# Nanobody variants against an MmcQ/YjbR family protein

The target was an MmcQ/YjbR family DNA-binding protein from Actinomycetes.

Target sequence: MATVADVRWLGSSLERSYEVFVRGRLKFRVGSIVYVAFSLDETEMGFGFPKEERAALVASAPDRFHMPRESEMRFNWVESSLAALDPIEACEFVVDAWRLCVPKKVAAAYDLTHPDGPGPDRPETGPETGGER

Starting nanobody, numbered sequentially along the chain: EVQLVESGGGVVQPGGSLRLSCAASGFSLRFYPMYWYRQAAGIERELIARIMSGGSTYYVDSVKGRFTISRDNSENTMYLQMNSLRAEDTGLYYCAKRDHATPSTEARIWGQGTLVTVSS

Co-folded model of the target and the binder:
């Protein structure tokens, strides 16, 4: 299953994205928007997800996803155990959350250069992963 | 409940055009990647086109320039415009949604398919 290590590279490599620590918890931001946050023990990942759709996501797999705290219900946010995610799946959730907080043309530029999507084992993917068009 | 229903298949001559529709219910398709696959006889389903939630599109080389994926979010419907059809395009066409119920990134929720026959 997924770990923070599987997705952390995205937090500093996606355009306009950077990582921060807040009281020991790793978070990914675009500007002032937190779009991914990890629990202190790094077993849980919260991420941006359309609030209109999150109840259906949780209902489809309540052992993998859960609603945020009551105080967070007004935000586009959902939570998952990292152990319940496939590493590639976790990367896709991170990129989708990032798409919610960048301009459409920034997200489109990413999609153009990543037709196969992100991958969790990208150490070999240096500058020349898919280079076409 | 999530449901996908394809329509618009039929018999067409080489060089002709068809537009397929994928009507979605139980979710708002604008929030998810959506896919078109096709299956020729004796072959596994193959991805032919994808549209991302933000509108970015991808096509396999064999359909680039001839097929166009699009969607109408107000009707919760995805389309595949197929132009310059060839005999090799004959097959059963499926729309699909990424299924998040399992951890597999290959998991899909499928429609029933719509048959496209390109006959000379």
């Amino acid at each position: 299953m997924a770990t923070v290590a599987d997705v952390r590279w995205l937090g500093s490599s996606l355009e306009r994205s950077y990582e921060v620590f807040v009281r020991g918890r790793l978070k990914f931001r675009v500007g002032s928007i937190v779009y991914v946050a990890f629990s202190l023990d790094e077993t849980e990942m919260g991420f941006g997800f359309p609030k209109e759709e999150r109840a259906a996501l949780v209902a489809s797999a309540p052992d993998r996803f859960h609603m945020p705290r009551e105080s967070e219900m007004r935000f586009n946010w959902v939570e998952s155990s990292l152990a319940a995610l496939d590493p590639i799946e976790a990367c896709e959730f991170v990129v989708d959350a990032w798409r919610l907080c960048v301009p459409k043309k920034v997200a489109a530029a990413y999609d153009l250069t990543h037709p196969d999507g992100p991958g969790p084992d990208r150490p070999e993917t240096g500058p020349e992963t898919g280079g076409e068009r | 409940e999530v449901q996908l229903v394809e329509s618009g298949g039929g018999v067409v001559q080489p060089g002709g055009s068809l537009r397929l529709s994928c009507a979605a219910s139980g979710f708002s398709l604008r929030f998810y990647p959506m896919y078109w696959y096709r299956q020729a006889a004796g072959i596994e389903r193959e991805l032919i086109a994808r549209i991302m939630s933000g509108g970015s599109t991808y096509y396999v080389d064999s359909v680039k320039g001839r097929f166009t994926i699009s969607r109408d979010n107000s009707e919760n419907t995805m389309y595949l415009q197929m132009n310059s059809l060839r005999a090799e395009d004959t097959g059963l066409y499926y729309c699909a949604k990424r299924d998040h119920a399992t951890p597999s990134t290959e998991a899909r929720i499928w429609g029933q398919g719509t048959l496209v026959t390109v006959s000379s």

All structures and outcomes here were computed, and none was confirmed by experiment.

1. The first step was H100->D + A101->Q in the binder's CDR3. H100 had rested against target L57 and F93, with a backbone hydrogen bond to R64, while A101 had only grazed target S60, A61 and R64. Predicted affinity was far lower than for the start, which remained the running best. The variant could not be placed reliably on the target. A carboxylate would plausibly be costly beside leucine and phenylalanine, though the larger glutamine may have contributed.

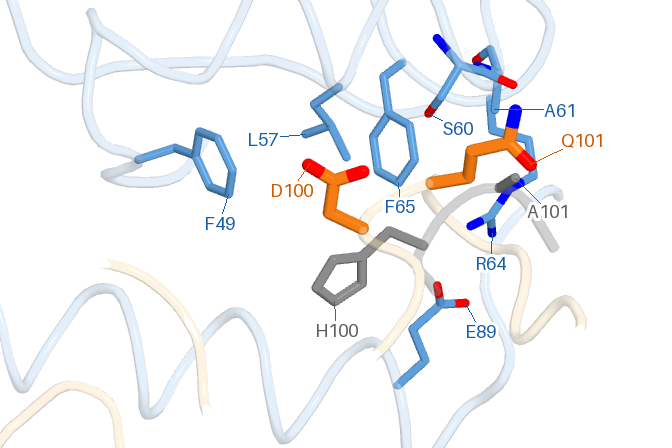
H100->D + A101->Q overlaid on the earlier pose near target L57, S60 and R64, with old side chains gray, new ones orange and target residues blue. The close-ups each come from a single predicted structure, whose polar contacts are dashed; the discussion ignores those that don't recur across predictions.

2. R98->H + A101->Y changed the binder's salt-bridge partner for target E92, along with the alanine near target S60. Predicted binding was greatly reduced, and no dependable binding position emerged. Histidine is shorter than arginine and mostly neutral, so it probably could not maintain the charge pair. Crowding by the tyrosine was another possible cause.

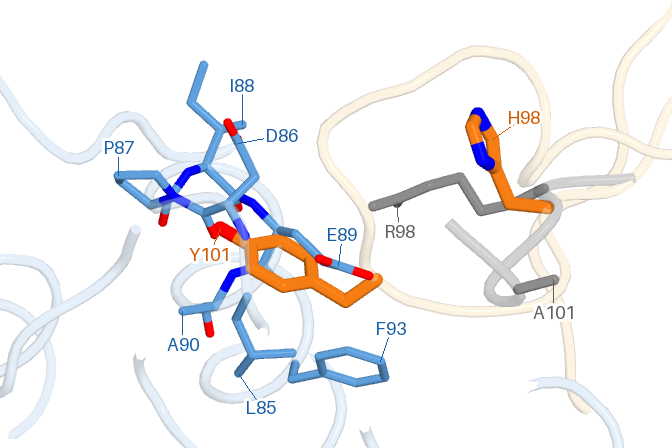
R98->H + A101->Y overlaid on the earlier pose near target D86, I88, E89 and F93.

3. In R98->H + P103->R, the same arginine swap was joined by one at a binder proline that had lain against target R64 and D86. The pair was predicted to impair binding severely, leaving the new contacts uncertain. Besides the likely loss of the salt bridge, the step may have loosened CDR3 and brought a positive charge too near target R64.

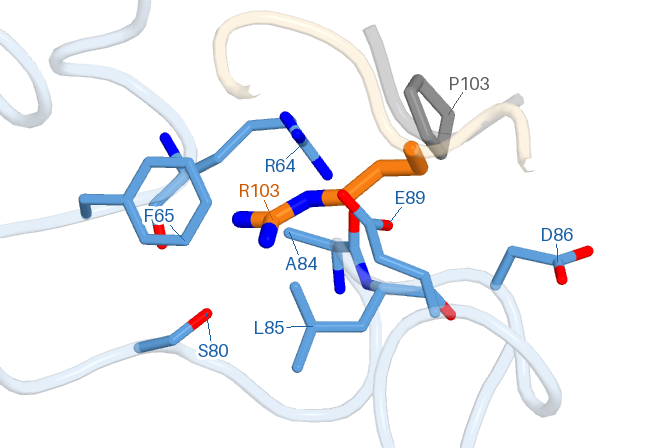
P103->R overlaid on the earlier pose near target R64, D86 and E89.

4. S28->I + Y32->G + R98->Y altered two CDR1 residues that had hydrogen-bonded to target E53, as well as the arginine paired with target E92. Predicted affinity was much lower, with no convincing placement of the binder. The swaps removed two hydroxyls and a positive charge facing acidic residues, a plausible cause. Every step that replaced binder R98 fared badly, but none changed it alone.

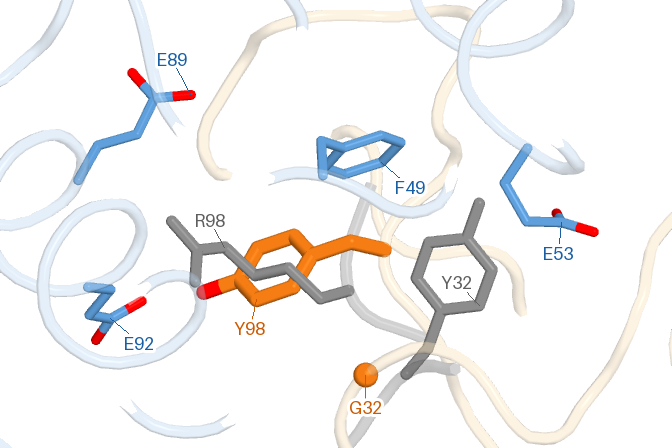
Y32->G + R98->Y overlaid on the earlier pose near target F49, E53, E89 and E92.

5. M52->F + G54->S lay in CDR2, where M52 had brushed target R99 and D111 and G54 had made no consistent contact. Predicted binding was improved, and this variant became the running best. Binder F52 settled against target D111 and P115, while S54 met target A107 and hydrogen-bonded to D111. Elsewhere, binder R50 gained a salt bridge to target D116, binder S56 lost its hydrogen bond to target D111, and binder F31 lost contact with target E52. An aromatic ring suits a proline surface, and a small hydroxyl suits an exposed aspartate, so either swap or both could have helped.

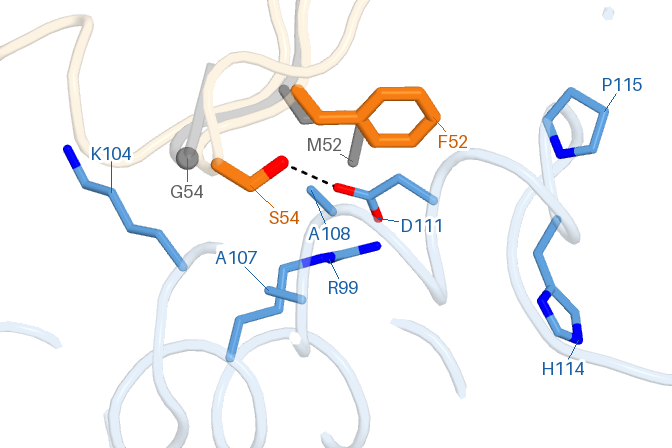
M52->F + G54->S beside target A107, A108, D111 and P115.

6. Y58->H + A101->S replaced a CDR2 tyrosine lying against target P115 and R133, and the CDR3 alanine that skimmed target S60, A61 and R64. Predicted affinity was higher, so both swaps were carried forward. Binder H58 touched target L112 and P115 and hydrogen-bonded to the D111 backbone. Binder S101 sat against target S60, and binder S56 gained a hydrogen bond to the backbone of target A108. These compact polar residues may have allowed a closer fit, although their effects were not separated.

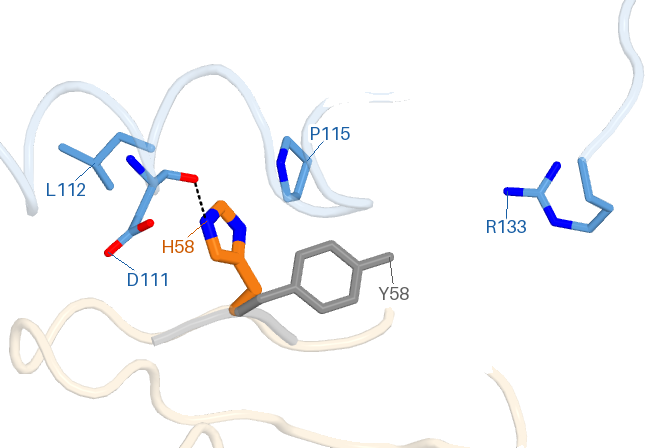
Y58->H beside target D111, L112, P115 and R133.

7. Next came Y32->L + F52->S + S54->K. Binder Y32 had contacted target F49 and hydrogen-bonded to E53, F52 had covered target D111 and P115, and S54 had bonded to target D111 while touching A107 and A108. Predicted binding was sharply reduced, and the modelled complex was too uncertain to interpret. Losing two aromatic rings and the hydroxyls at positions 32 and 54 probably weakened both CDR1 and CDR2, and lysine may have been too long for the serine's site.

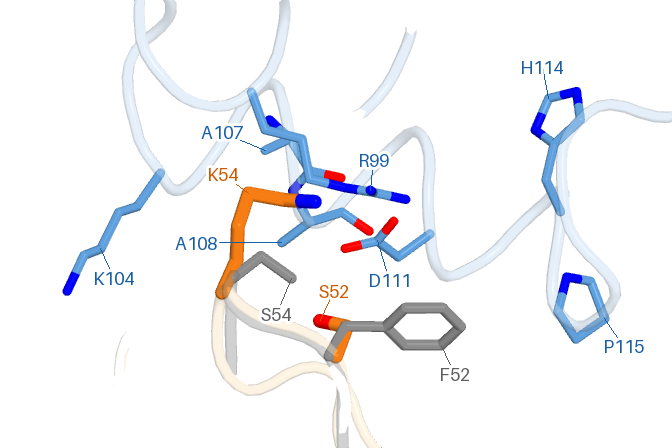
F52->S + S54->K overlaid on the earlier pose near target A107, A108, D111 and P115.

8. F52->H + H100->F exchanged ring types at two binder positions, the first lying on target D111 and P115 and the second on target L57 and F93. The step was predicted to impair binding. F100 kept the histidine's contacts, including the backbone hydrogen bond to target R64, but H52 retained only target D111. Binder S54 and S56 lost their contacts with target A108, and S101 left target S60, although binder P103 gained target L85 and D86. Poorer CDR2 packing seemed the likelier cause, but a cost from F100 could not be excluded.

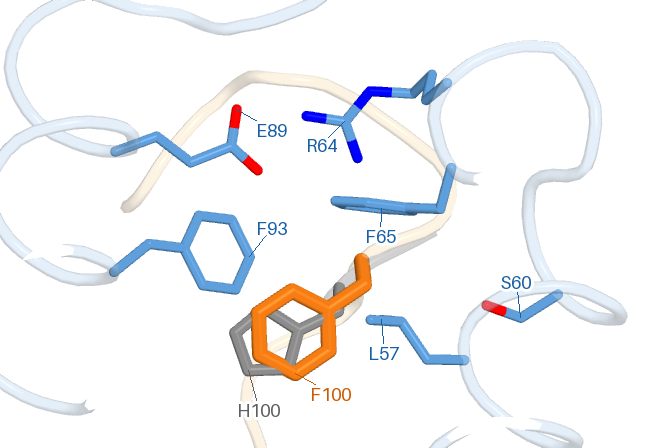
H100->F beside target L57, R64 and F93.

9. S28->R + H58->N replaced a binder serine bonded to target E53 through both backbone and side chain, and the histidine that met target D111, L112 and P115. Predicted binding was essentially unchanged, and the running best was retained. Binder R28 kept the backbone bond, lay against target E52 and E53, and formed a salt bridge with the latter. N58 touched only target P115. A gain in CDR1 may have offset a loss in CDR2, or neither swap may have mattered much.

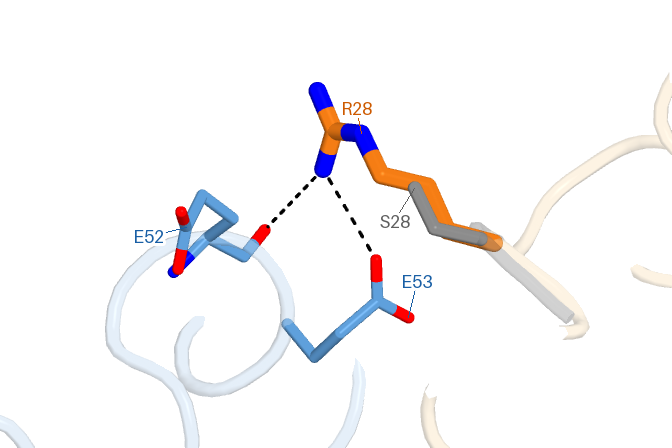
S28->R beside target E52 and E53.

10. S28->T + S54->R changed two binder serines, one hydrogen-bonded to target E53 and the other to target D111 beside A107 and A108. Predicted affinity was far lower. The binder took up a different position, with T28 just reaching target S60, and R54 lying against target E92 and F93 and pairing with D96. Arginine probably did not fit the close approach to the two alanines, and its new salt bridge appeared to be poor compensation for the original arrangement.

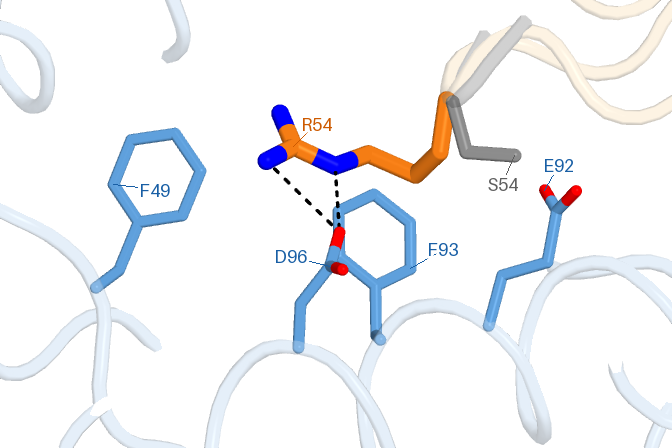
S54->R near target F49, E92, F93 and D96, with the old binder overlaid on the new pose.

11. S28->M + R30->K + F31->L fell entirely within CDR1. S28 had bonded to target E53, R30 had grazed target E52, and F31 had rested on target P50 and E53. Together, the swaps were predicted to impair binding heavily. Yet M28 kept the backbone bond and lay against target E53, L31 kept the phenylalanine's partners, and K30 gave up only a marginal contact. Although the serine's side-chain hydrogen bond was gone, the contacts did not explain so large a drop.

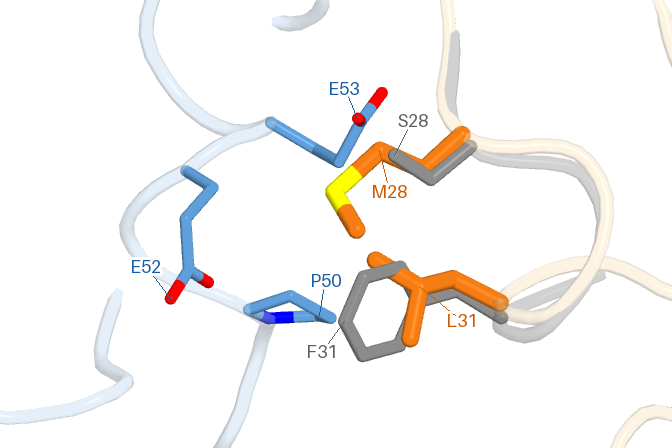
S28->M + F31->L beside target P50, E52 and E53.

12. F52->M + P103->W changed the binder ring lying on target D111 and P115 and the proline touching target R64. Predicted binding was greatly reduced, with no trustworthy complex to inspect. Methionine at position 52 had been compatible with the starting interface, which cast more suspicion on the tryptophan. Its bulk, or the loss of proline's rigidity, may have distorted CDR3, consistent with step 3.

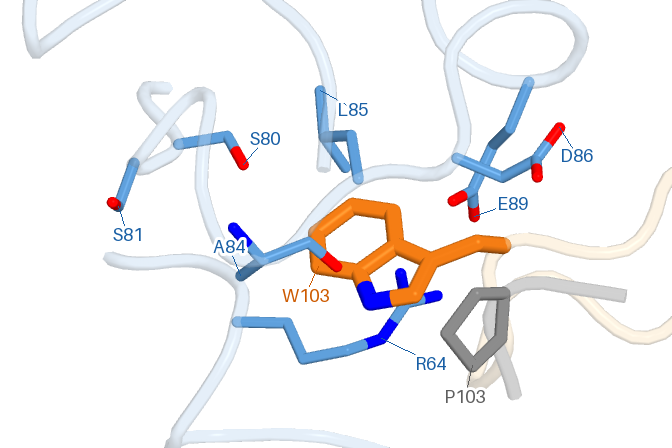
P103->W overlaid on the earlier pose near target R64, A84, L85 and D86.

13. R30->S + F52->Y shortened the binder arginine near target E52 and added a hydroxyl to the ring on target D111 and P115. The result was a much lower predicted affinity. S30 made no consistent contact, and Y52 lay against target R99 and D111, without P115. Binder S54 lost target A107 and A108, while binder S56 touched A108 but switched its hydrogen bond to target D111. The hydroxyl may have displaced CDR2. However, binder R30 had also been replaced in step 11, so its charge may have mattered more than its light contact suggested.

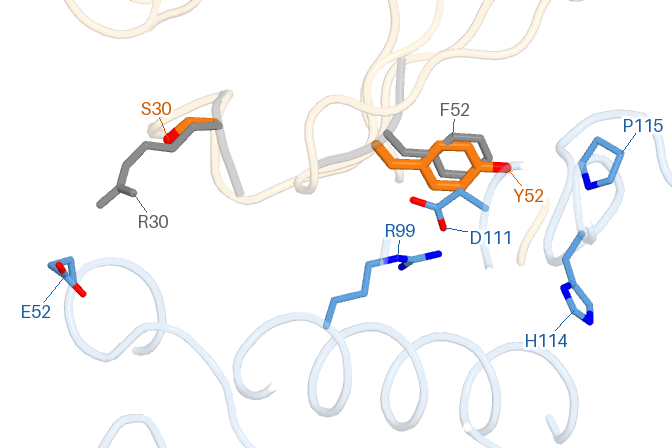
R30->S + F52->Y with target E52, R99, D111 and P115.

14. S53->D + S54->D put two acids into CDR2, where S53 had lightly touched target R99 and S54 had met target A107, A108 and D111. Predicted binding was severely reduced, and the binder found no reliable position. Aspartate at position 54 could not donate the serine's hydrogen bond and would be expected to repel target D111, probably outweighing any attraction between binder D53 and target R99.

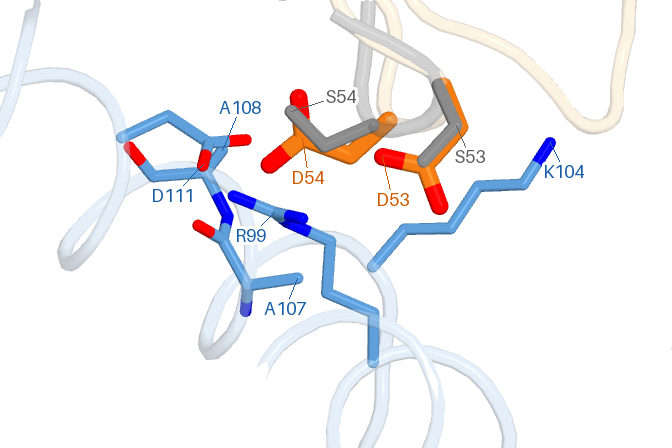
S53->D + S54->D overlaid on the earlier pose near target R99, A107, A108 and D111.

15. In R50->K + S53->T + E106->S, binder R50 had bonded to the backbone of target P115 and paired with D116, S53 had brushed target R99, and E106 in CDR3 had lacked a consistent partner. Predicted affinity was higher, and all three swaps entered the running best. K50 kept the backbone bond without the salt bridge, T53 grazed target R99 and K104, and S106 still had no regular contact. Binder S28 lost its side-chain bond to target E53, and binder S56 its bond to target A108. The contacts did not account for the gain, though removing a negative charge from a binder facing many acidic residues may have helped.

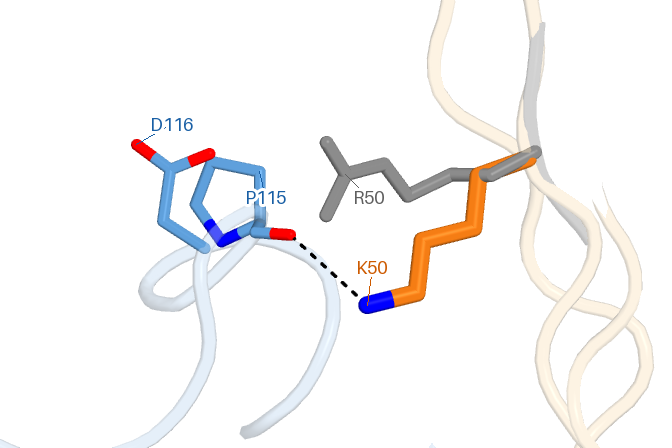
R50->K beside target P115 and D116.

The overall best design came from step 15, with predicted affinity far higher than that of the start. It carried R50->K + M52->F + S53->T + G54->S + Y58->H + A101->S + E106->S.

Final sequence: EVQLVESGGGVVQPGGSLRLSCAASGFSLRFYPMYWYRQAAGIERELIAKIFTSGSTHYVDSVKGRFTISRDNSENTMYLQMNSLRAEDTGLYYCAKRDHSTPSTSARIWGQGTLVTVSS

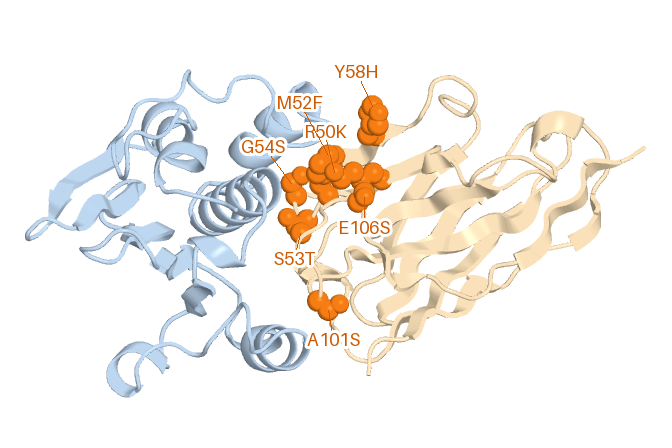
The whole final complex, with the target pale blue, the binder pale orange and side chains that differ from the start shown as orange spheres.

The predictions favored a binder that engaged this target with all three loops, though each preference was inferred from combined swaps. In CDR2, they favored phenylalanine at 52 against target D111 and P115, and a small hydrogen-bond donor, serine, at 54 beside target A107, A108 and D111. Binder K50 and H58 completed the contacts around target P115. In CDR1, the best design kept aromatic F31 and Y32 over target P50, E52 and E53. Position 28 could make its backbone bond to target E53 with several different side chains.

In CDR3, the predictions favored H100 against target L57 and F93, a small residue at 101, and proline at 103 beside target R64. The backbones of binder H100 and T102 bonded to that arginine, and binder T105 lay on target I88, E89 and E92. A long, positive side chain appeared to suit position 98, where arginine paired with target E92 at the start and E89 at the end, despite lying near the like-charged target R64.

The predictions argued against acids at binder positions 54 and 100, long or bulky residues at 54, 101 and 103, and the loss of R98 or Y32. Even conservative swaps at R30, F31 and F52 appeared only in variants with lower predicted affinity.